# Side-chain requirements at a minibinder interface with an enoyl-CoA hydratase/isomerase

A protein surface that mixes charged side chains with small nonpolar patches poses an awkward chemical problem: a binder must cover the patches while compensating nearby polar groups for the water they lose. The site examined here, on an enoyl-CoA hydratase/isomerase family protein from Actinomycetota, was of this kind.

Target sequence: MSDLELVISDGIARLIINRPSRKNALSSEMWAEIPRLLKEASGVRALAVQSATAGVFSAGADINEYRENAGNSEWGFESQARIGRAFSALRAFEAPTFALVDGPCFGGGAGIASACDFRIATESATFAITPTKLGMLYPYEEMVHLVDLVGVTVAKRILYSGATFTASWALRVGFVDDVVADADLYKSFDARIADLAVVSAAAVRNTKKMFARITSGVRVEDEIARLAIVEALESADHLEGLNAFLERRQAKFSD

Starting minibinder, with 89 residues and three helices: GDNEEDAEEIAAELEQYIPQAVSDIVEMERDSLDGDDDDDDVEAALASAAEIYERQALDYIADIVEVKISGDDEDELDSLLLQFMIIYV

This is the structural model for those sequences.
Amino acid sequence: MSDLELVISDGIARLIINRPSRKNALSSEMWAEIPRLLKEASGVRALAVQSATAGVFSAGADINEYRENAGNSEWGFESQARIGRAFSALRAFEAPTFALVDGPCFGGGAGIASACDFRIATESATFAITPTKLGMLYPYEEMVHLVDLVGVTVAKRILYSGATFTASWALRVGFVDDVVADADLYKSFDARIADLAVVSAAAVRNTKKMFARITSGVRVEDEIARLAIVEALESADHLEGLNAFLERRQAKFSD
Amino acid sequence: GDNEEDAEEIAAELEQYIPQAVSDIVEMERDSLDGDDDDDDVEAALASAAEIYERQALDYIADIVEVKISGDDEDELDSLLLQFMIIYV
């Protein structure tokens, strides 16, 4: 069994972390695989990141690997670059992404969860972002995204101490989007997939592209945004959506 | 054997950190809750958070103990100990 596995079924991709002997800590090689695996998931309607093992999400980067390579700054720099590219690939994924967090979610694991569009957590999930406990800075881009997610004051509270926080606190401050009973995690995800099944996947992907532009600073409609609307108006999915509505039936979108 | 005795010593040492770690997470949970400090719902939420976190820490220690007793994988033991210290200490 691979330590990191991609499973595609019924148009849904699941990126499965499977390194239970290390509490799903990701090795430098595992971080490097994430962008490649995500390219293999092209065309899916949604992607989930989850653990193969109940009761743990991920301890983040493999700290023992960093200790074993202490003094090798080139290895350390490359390992950090792999992590950054993995987060970037998750944020750039064309379809909606969900982190399914059913236990401890620490360091780079919280980074994976933050890089997804949504986080569904169980009541027993716990979180921490701990670079300051190691005398390190959280990568700058991840600090930006954390601020965007929870605001600057909460981001300071999380990062200054590296303290562990609960799913309840995470929900209240906006770090996670849903908190459910432990037994209901995958049922909750299935409900989100059912909601996506009744909309145009192409329209959702295009909407996500527009949000990426907005968050990168494009706040005024430009030619790219205008052309996206024109292309949508001319699309087969738009015609099908109109026809299904008028005929009082569920639309059958292409993808 | 020696591994079992060492594992018991490790467990006892790591367990000393749990009360403070639980206190810290309860304090953070309290800051997130709307309601008076005397609200029964607030106190129930805090007790639930404390129980969950304590159980997770004890389960983590149990995993460390199991790996130490087996003696099979020094890298696994090192990884778990380092992660525990980062999370709970």
């Amino acid at each position: 069994m691979s330590d990191l596995e991609l499973v595609i079924s019924d148009g849904i991709a699941r990126l499965i972390i499977n390194r239970p002997s290390r509490k799903n800590a990701l090795s430098s090689e595992m971080w490097a695989e994430i962008p490649r695996l995500l390219k293999e998931a092209s065309g899916v309607r949604a992607l989930a990141v989850q653990s193969a093992t109940a009761g743990v999400f991920s301890a983040g980067a493999d700290i023992n690997e960093y200790r074993e390579n202490a003094g090798n700054s080139e290895w350390g720099f490359e390992s950090q670059a792999r992590i950054g590219r993995a987060f970037s690939a998750l944020r750039a994924f064309e379809a909606p992404t969900f982190a399914l967090v059913d236990g401890p979610c620490f360091g780079g694991g919280a980074g994976i969860a933050s890089a997804c569009d949504f986080r569904i957590a169980t009541e027993s999930a716990t979180f921490a972002i701990t670079p300051t406990k190691l005398g390190m800075l959280y990568p700058y881009e991840e600090m930006v995204h954390l601020v965007d997610l929870v605001g600057v004051t909460v981001a300071k509270r999380i990062l200054y101490s590296g303290a562990t926080f609960t799913a309840s606190w995470a929900l209240r401050v906006g770090f996670v989007d849903d908190v459910v009973a432990d037994a209901d995690l995958y049922k909750s995800f299935d409900a989100r997939i059912a909601d996506l099944a009744v909309v145009s996947a192409a329209a959702v992907r295009n909407t996500k592209k527009m949000f990426a532009r907005i968050t990168s600073g494009v706040r005024v409609e430009d030619e790219i945004a205008r052309l996206a609307i024109v292309e949508a108006l001319e699309s087969a999915d738009h015609l099908e959506g109109l026809n299904a509505f008028l005929e009082r039936r569920q639309a059958k979108f292409s993808d | 054997g020696d591994n079992e005795e060492d594992a018991e010593e490790i467990a006892a040492e790591l367990e000393q950190y749990i009360p403070q770690a639980v206190s810290d997470i309860v304090e953070m949970e309290r800051d997130s809750l709307d309601g008076d400090d005397d609200d029964d719902d607030v106190e129930a939420a805090l007790a639930s958070a404390a129980e969950i976190y304590e159980r997770q820490a004890l389960d983590y220690i149990a995993d460390i103990v199991e790996v130490k007793i087996s003696g099979d994988d020094e890298d696994e033991l090192d990884s778990l100990l380092l992660q525990f210290m980062i999370i709970y200490v």

All structures and effects on binding were computed, and none was tested experimentally. At each step, a script introduced one or more mutations into the incumbent, the best design up to that point.

## The loop after helix 1 and its flanking helices

In step 1, L33F increased predicted affinity and was carried forward. Leu33, in the binder loop after helix 1, had only grazed the target's Arg172, whereas phenylalanine rested against it. An aromatic ring offers a broad face to an arginine side chain, which probably accounted for the gain.

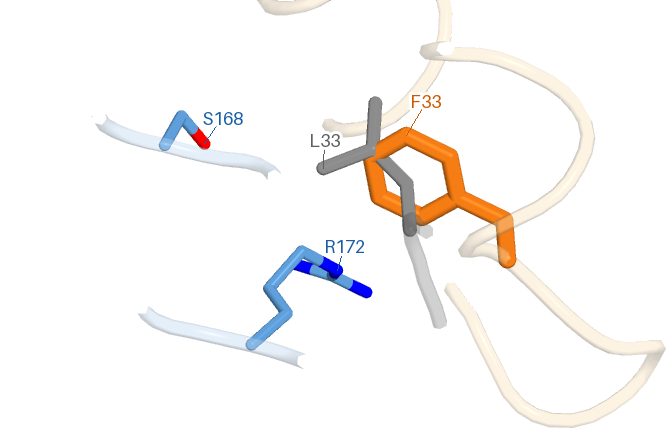
L33F near target Ser168 and Arg172, with the old side chain in gray, the new one in orange and target residues in blue. These views use one predicted model apiece and draw its polar contacts as dashes; the text follows the consensus of the predictions, so the two can differ.

Step 2, Y53Q in helix 2, scored above the incumbent and replaced it. Tyrosine had both touched and hydrogen-bonded to the target's Thr164; glutamine kept the contact without the bond. In binder helix 3, Gln83 gained contacts with target Lys23 and Ala59, and Leu82 shifted from target Ile63 to Asn64. The benefit may therefore have come from a resettling of the wider interface.

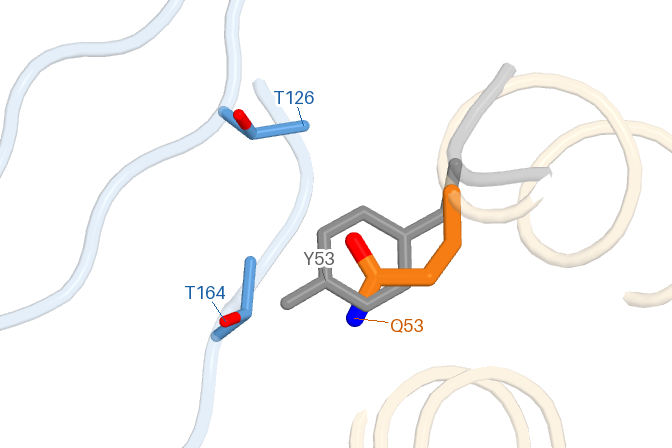
Y53Q beside target Thr126 and Thr164.

K68A, in step 3, left predicted affinity about the same and was not kept. Neither residue at this helix 2 position made steady contact with the target, and a new contact between binder Leu82 and target Arg67 brought no evident benefit.

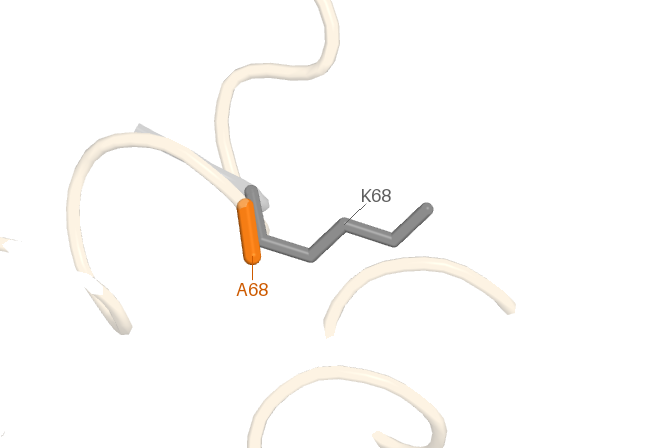
K68A, with no target residue close enough to be drawn.

Step 4, D31E in helix 1, was predicted to be harmless, though the incumbent stood. Glutamate preserved the salt bridge to target Arg157 but lost aspartate's close packing against it, suggesting that the exact fit mattered little while the charges stayed paired.

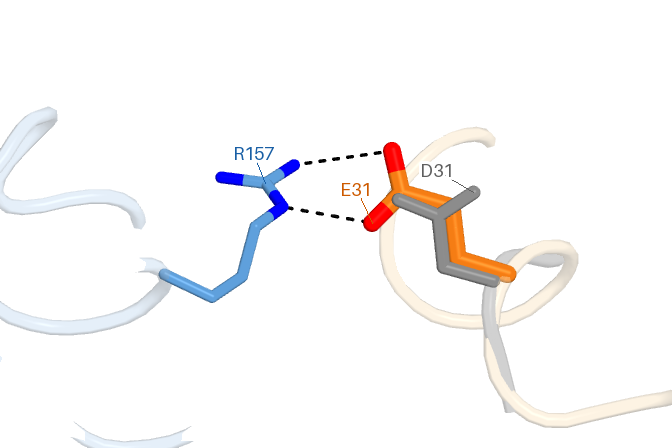
D31E beside target Arg157.

## Contacts across the three helices

Step 5 combined Q56H, E76Q and I87V; the modelled interaction got stronger, and all three entered the incumbent. In helix 2, His56 retained contacts with target Pro104 and Thr126 and a hydrogen bond to the Ser124 backbone, but lost the bond to Thr126. In helix 3, Gln76 stayed against target Ser21 and Arg22 and added a hydrogen bond to the Ser21 backbone. Val87, like isoleucine, touched target Phe106 and bonded through its backbone to Lys133. Binder Leu82 also reached target Arg67.

An amide can donate a hydrogen bond where a carboxylate cannot, making Gln76 a plausible contributor, but no mutation was tested separately.

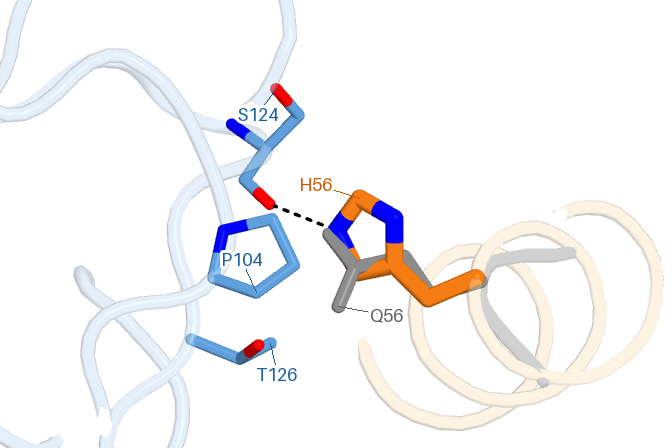
Q56H among target Pro104, Ser124 and Thr126.

M28L scored level with the incumbent in step 6 and was set aside. In helix 1, leucine kept methionine's contacts with target Phe165 and Trp169, and its backbone still bonded to Trp169. It no longer reached Arg157, a contact that appeared dispensable.

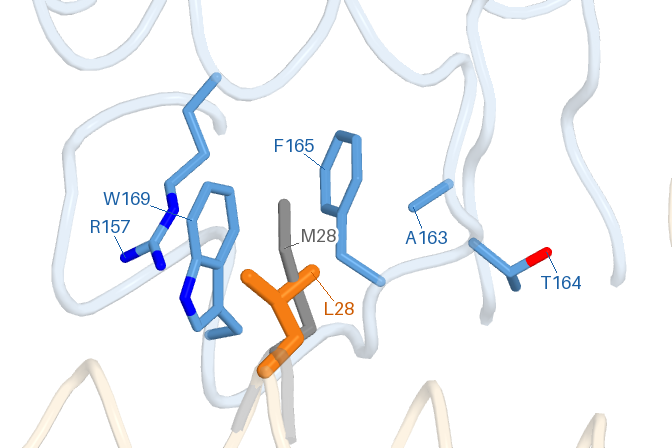
M28L with target Arg157, Phe165, Trp169 and their neighbours.

In step 7, D6R made no appreciable difference to predicted binding and was dropped. This helix 1 position had no steady target partner with either charge, which probably explained the tolerance.

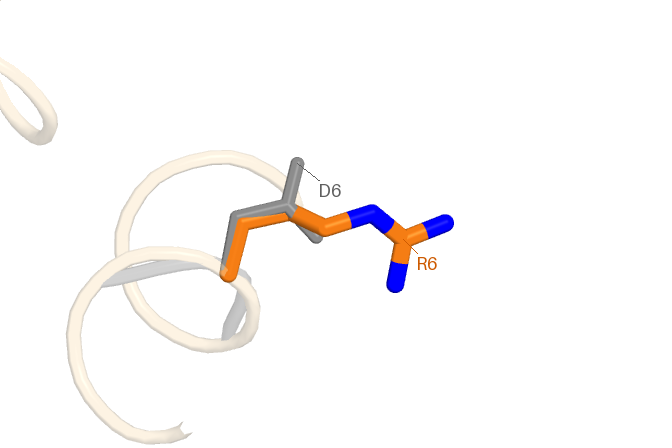
D6R, with no target residue near enough to appear.

Step 8 introduced D78E in helix 3, with predicted affinity essentially unchanged, so aspartate stayed. Both acids lay against target Arg67 and formed a salt bridge with it; the flexible arginine presumably accommodated either length.

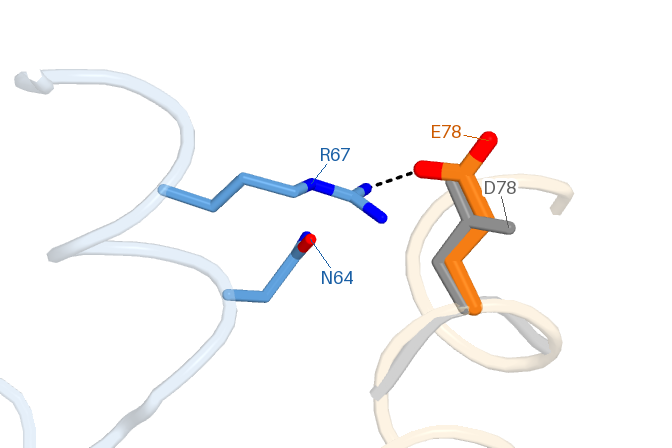
D78E near target Asn64 and Arg67.

S48Q, in step 9, was predicted to be neutral and was not adopted. Serine at this helix 2 position had no lasting target contact, and the longer glutamine merely brushed target Glu123.

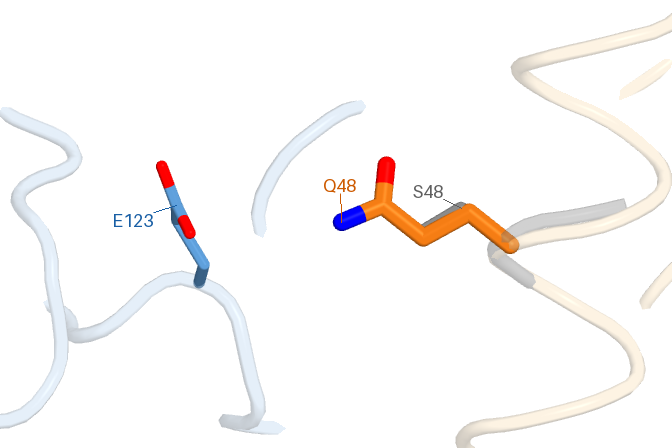
S48Q near target Glu123.

## Around the target's Arg22, Lys23 and Asn64

Step 10 joined Y60L, D78E and S79L, scoring about the same as the incumbent, which remained. In helix 2, Leu60 gave up most of tyrosine's contact with target Lys23. In helix 3, Glu78 kept the salt bridge to target Arg67, while Leu79 settled against target Arg22, Ile63 and Asn64, where serine had only skimmed Arg22 and Asn64. Gains and losses may have cancelled, or each may have been small.

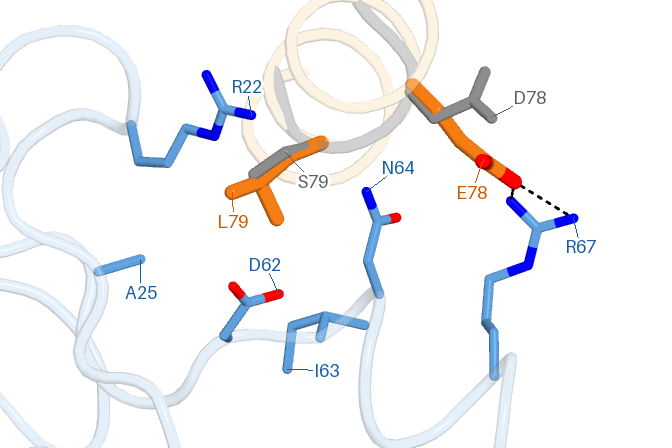
S79L and D78E near target Arg22, Ile63, Asn64 and Arg67.

In step 11, D63S, D78E and S79L together left the modelled interaction about as strong as before and were not retained. Ser63, in binder helix 2, replaced the salt bridge to target Lys23 with a hydrogen bond. Glu78 again paired with target Arg67, and Leu79 made the same contacts as in step 10.

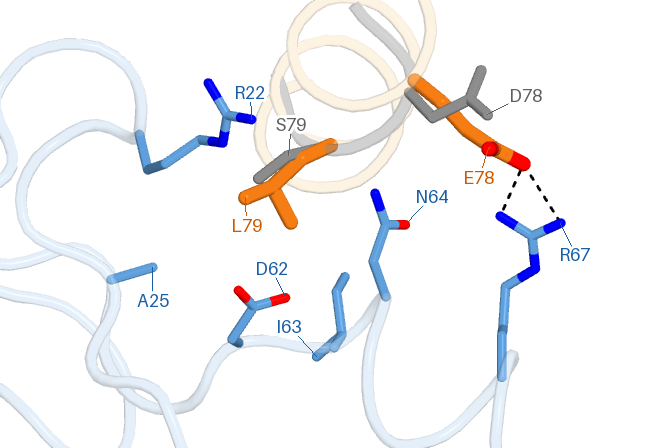
S79L and D78E with target Arg22, Ala25, Asp62, Ile63, Asn64 and Arg67.

S79L alone, in step 12, was predicted to be harmless but did not displace the incumbent. Leucine made fuller contact than serine with target Arg22 and Asn64. As in both combinations, the backbone of binder Asp75 gained a hydrogen bond to Asn64 while binder Leu82 lost touch with that residue, suggesting an exchange of contacts without net gain.

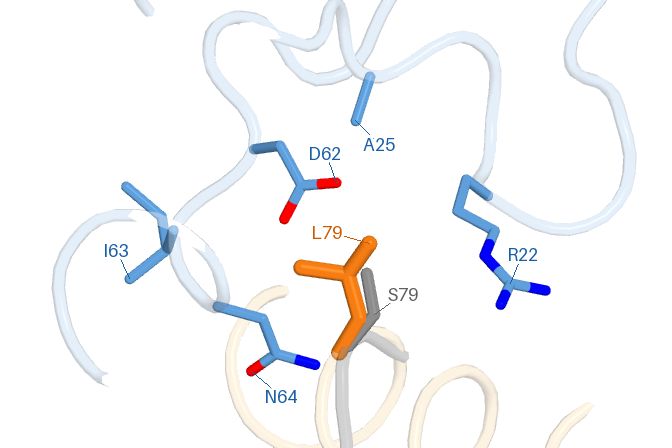
S79L near target Arg22, Ile63 and Asn64.

Step 13, D63Q, had little effect on predicted affinity and was not carried forward. Glutamine traded the salt bridge for hydrogen bonds to target Lys23 and the backbone of Pro20 and Ser21, while binder Leu80 moved from target Lys23 to Arg22. Together with step 11, this suggested that a neutral polar group could stand in for the charge.

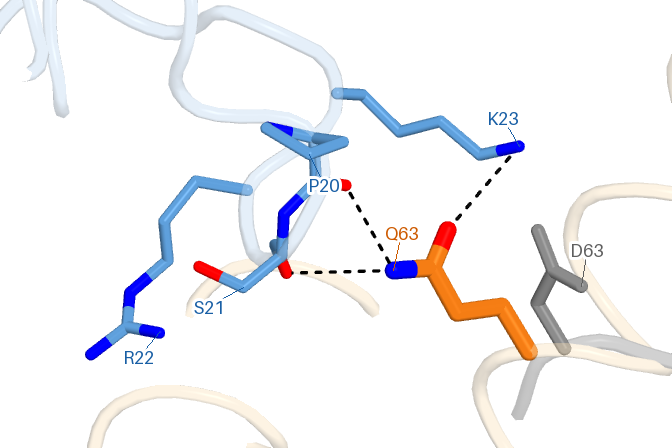
D63Q beside target Pro20, Ser21, Arg22 and Lys23.

## The patch around the target's Phe165 and Trp169

With M28F, E29D and D31E in helix 1, the step 14 design was predicted to bind more weakly and was rejected. Phe28 kept methionine's packing partners and added target Ala163, but lost the backbone hydrogen bond to Trp169. The shorter Asp29 still bonded to target Thr166 and now touched Trp169, but lost the bond to Ser168. Glu31 kept its salt bridge to target Arg157.

Because D31E alone had been neutral, the lost hydrogen bonds at positions 28 and 29 were plausible causes, although their effects could not be separated.

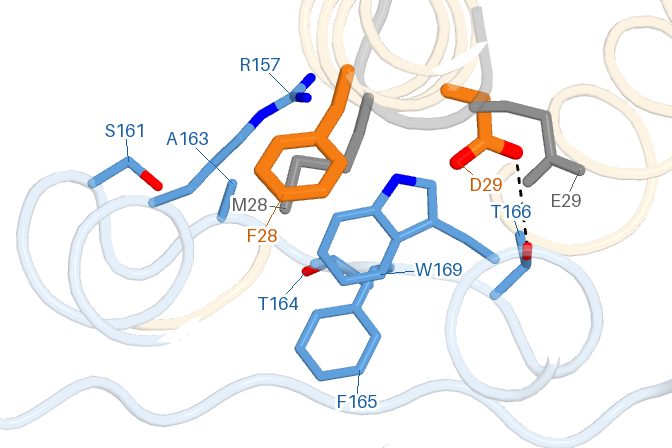
M28F and E29D with target residues including Arg157, Phe165, Thr166 and Trp169.

Step 15 brought together I25F, F33P and L82W; predicted affinity decreased, and the incumbent held. In helix 1, Phe25 added target Thr126 to isoleucine's contacts with Thr164, Phe165 and Thr166. Pro33 met target Val173 instead of Arg172, and binder Ser32 also lost its packing against that arginine. In helix 3, Trp82 kept target Arg67 but lost Asn64. A cost for leaving Arg172 would agree with step 1, but either enlarged side chain could also have contributed.

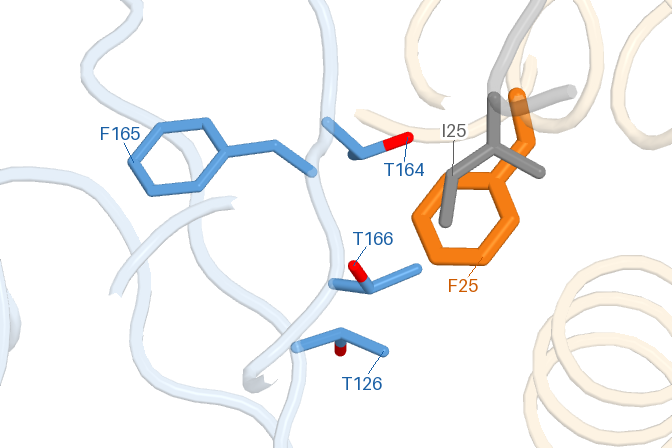
I25F beside target Thr126, Thr164, Phe165 and Thr166.

## Side chains facing the target's Lys23

Y60H, in step 16, scored on a par with the incumbent, and tyrosine was retained. Both rings lay against target Lys23, so the smaller one apparently sufficed.

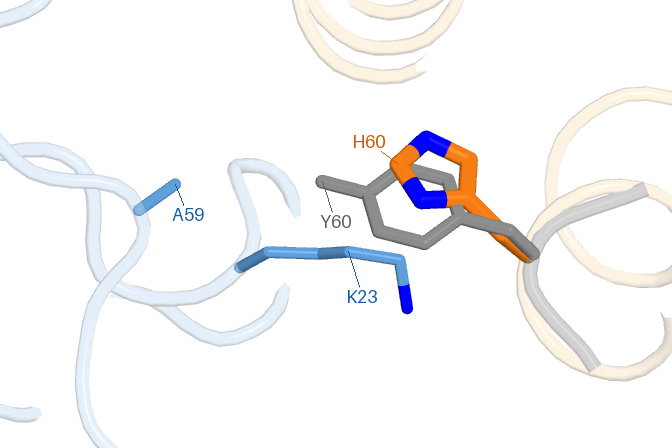
Y60H near target Lys23 and Ala59.

In step 17, L80F in helix 3 was predicted to be harmful and was discarded. Phenylalanine extended leucine's contact with target Lys23 to Ser21 and Arg22, and binder Ile86 gained packing against target Lys133. However, binder Gln83 lost its hydrogen bond to the target's Arg22 backbone, while binder Gln53 and Leu82 parted from target Thr164 and Asn64, respectively. Those last two losses had also occurred in neutral steps, making disturbance of Gln83 by the bulky ring a likelier explanation.

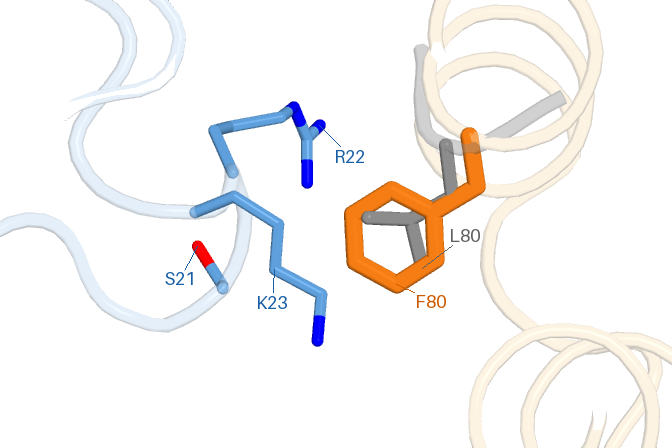
L80F beside target Ser21, Arg22 and Lys23.

## The interface as a whole

The best design was the incumbent established in step 5. It carried L33F, Y53Q, Q56H, E76Q and I87V, and was predicted to bind far more tightly than the starting minibinder.

Final sequence: GDNEEDAEEIAAELEQYIPQAVSDIVEMERDSFDGDDDDDDVEAALASAAEIQERHALDYIADIVEVKISGDDEDQLDSLLLQFMIVYV

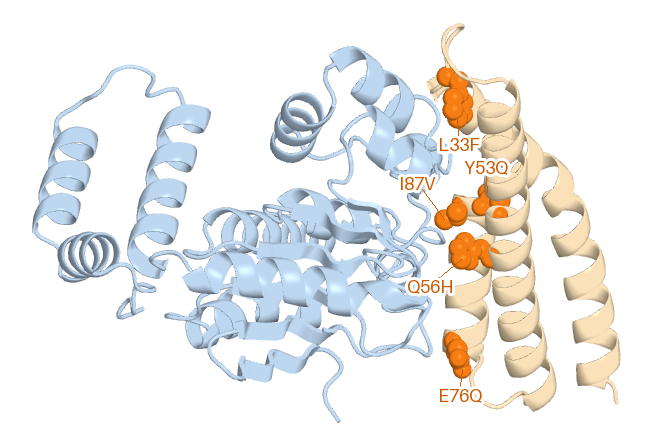
The final complex, with the target in pale blue, the binder in pale orange and side chains that differ from the start as orange spheres.

Along binder helix 1, the predictions favored nonpolar Ile25 and methionine or leucine at 28 against the target's Phe165 patch, with Glu29 bonding to target Thr166 and Ser168. The clearest individual preferences were an aromatic ring at 33 against target Arg172, and glutamine over tyrosine at 53. His56, Gln76 and Val87 were supported only as a group. In helix 3, Leu80 and Gln83 engaged the target's Arg22–Lys23 loop, while nonpolar Ile86 and Val87 covered target Leu134 and Phe106, although positions 83 and 86 were never varied.

Either acid served at binder positions 31 and 78, opposite target arginines, as did an acidic or neutral polar group at 63 and tyrosine or histidine at 60. Mutations at 6, 48, 68 and 79 offered no predicted gain. The predictions argued against phenylalanine at 80 and against the combinations M28F/E29D/D31E and I25F/F33P/L82W. On this surface, they favored preserving the backbone hydrogen bonds and the Arg172 contact over adding bulk merely to touch more of the target.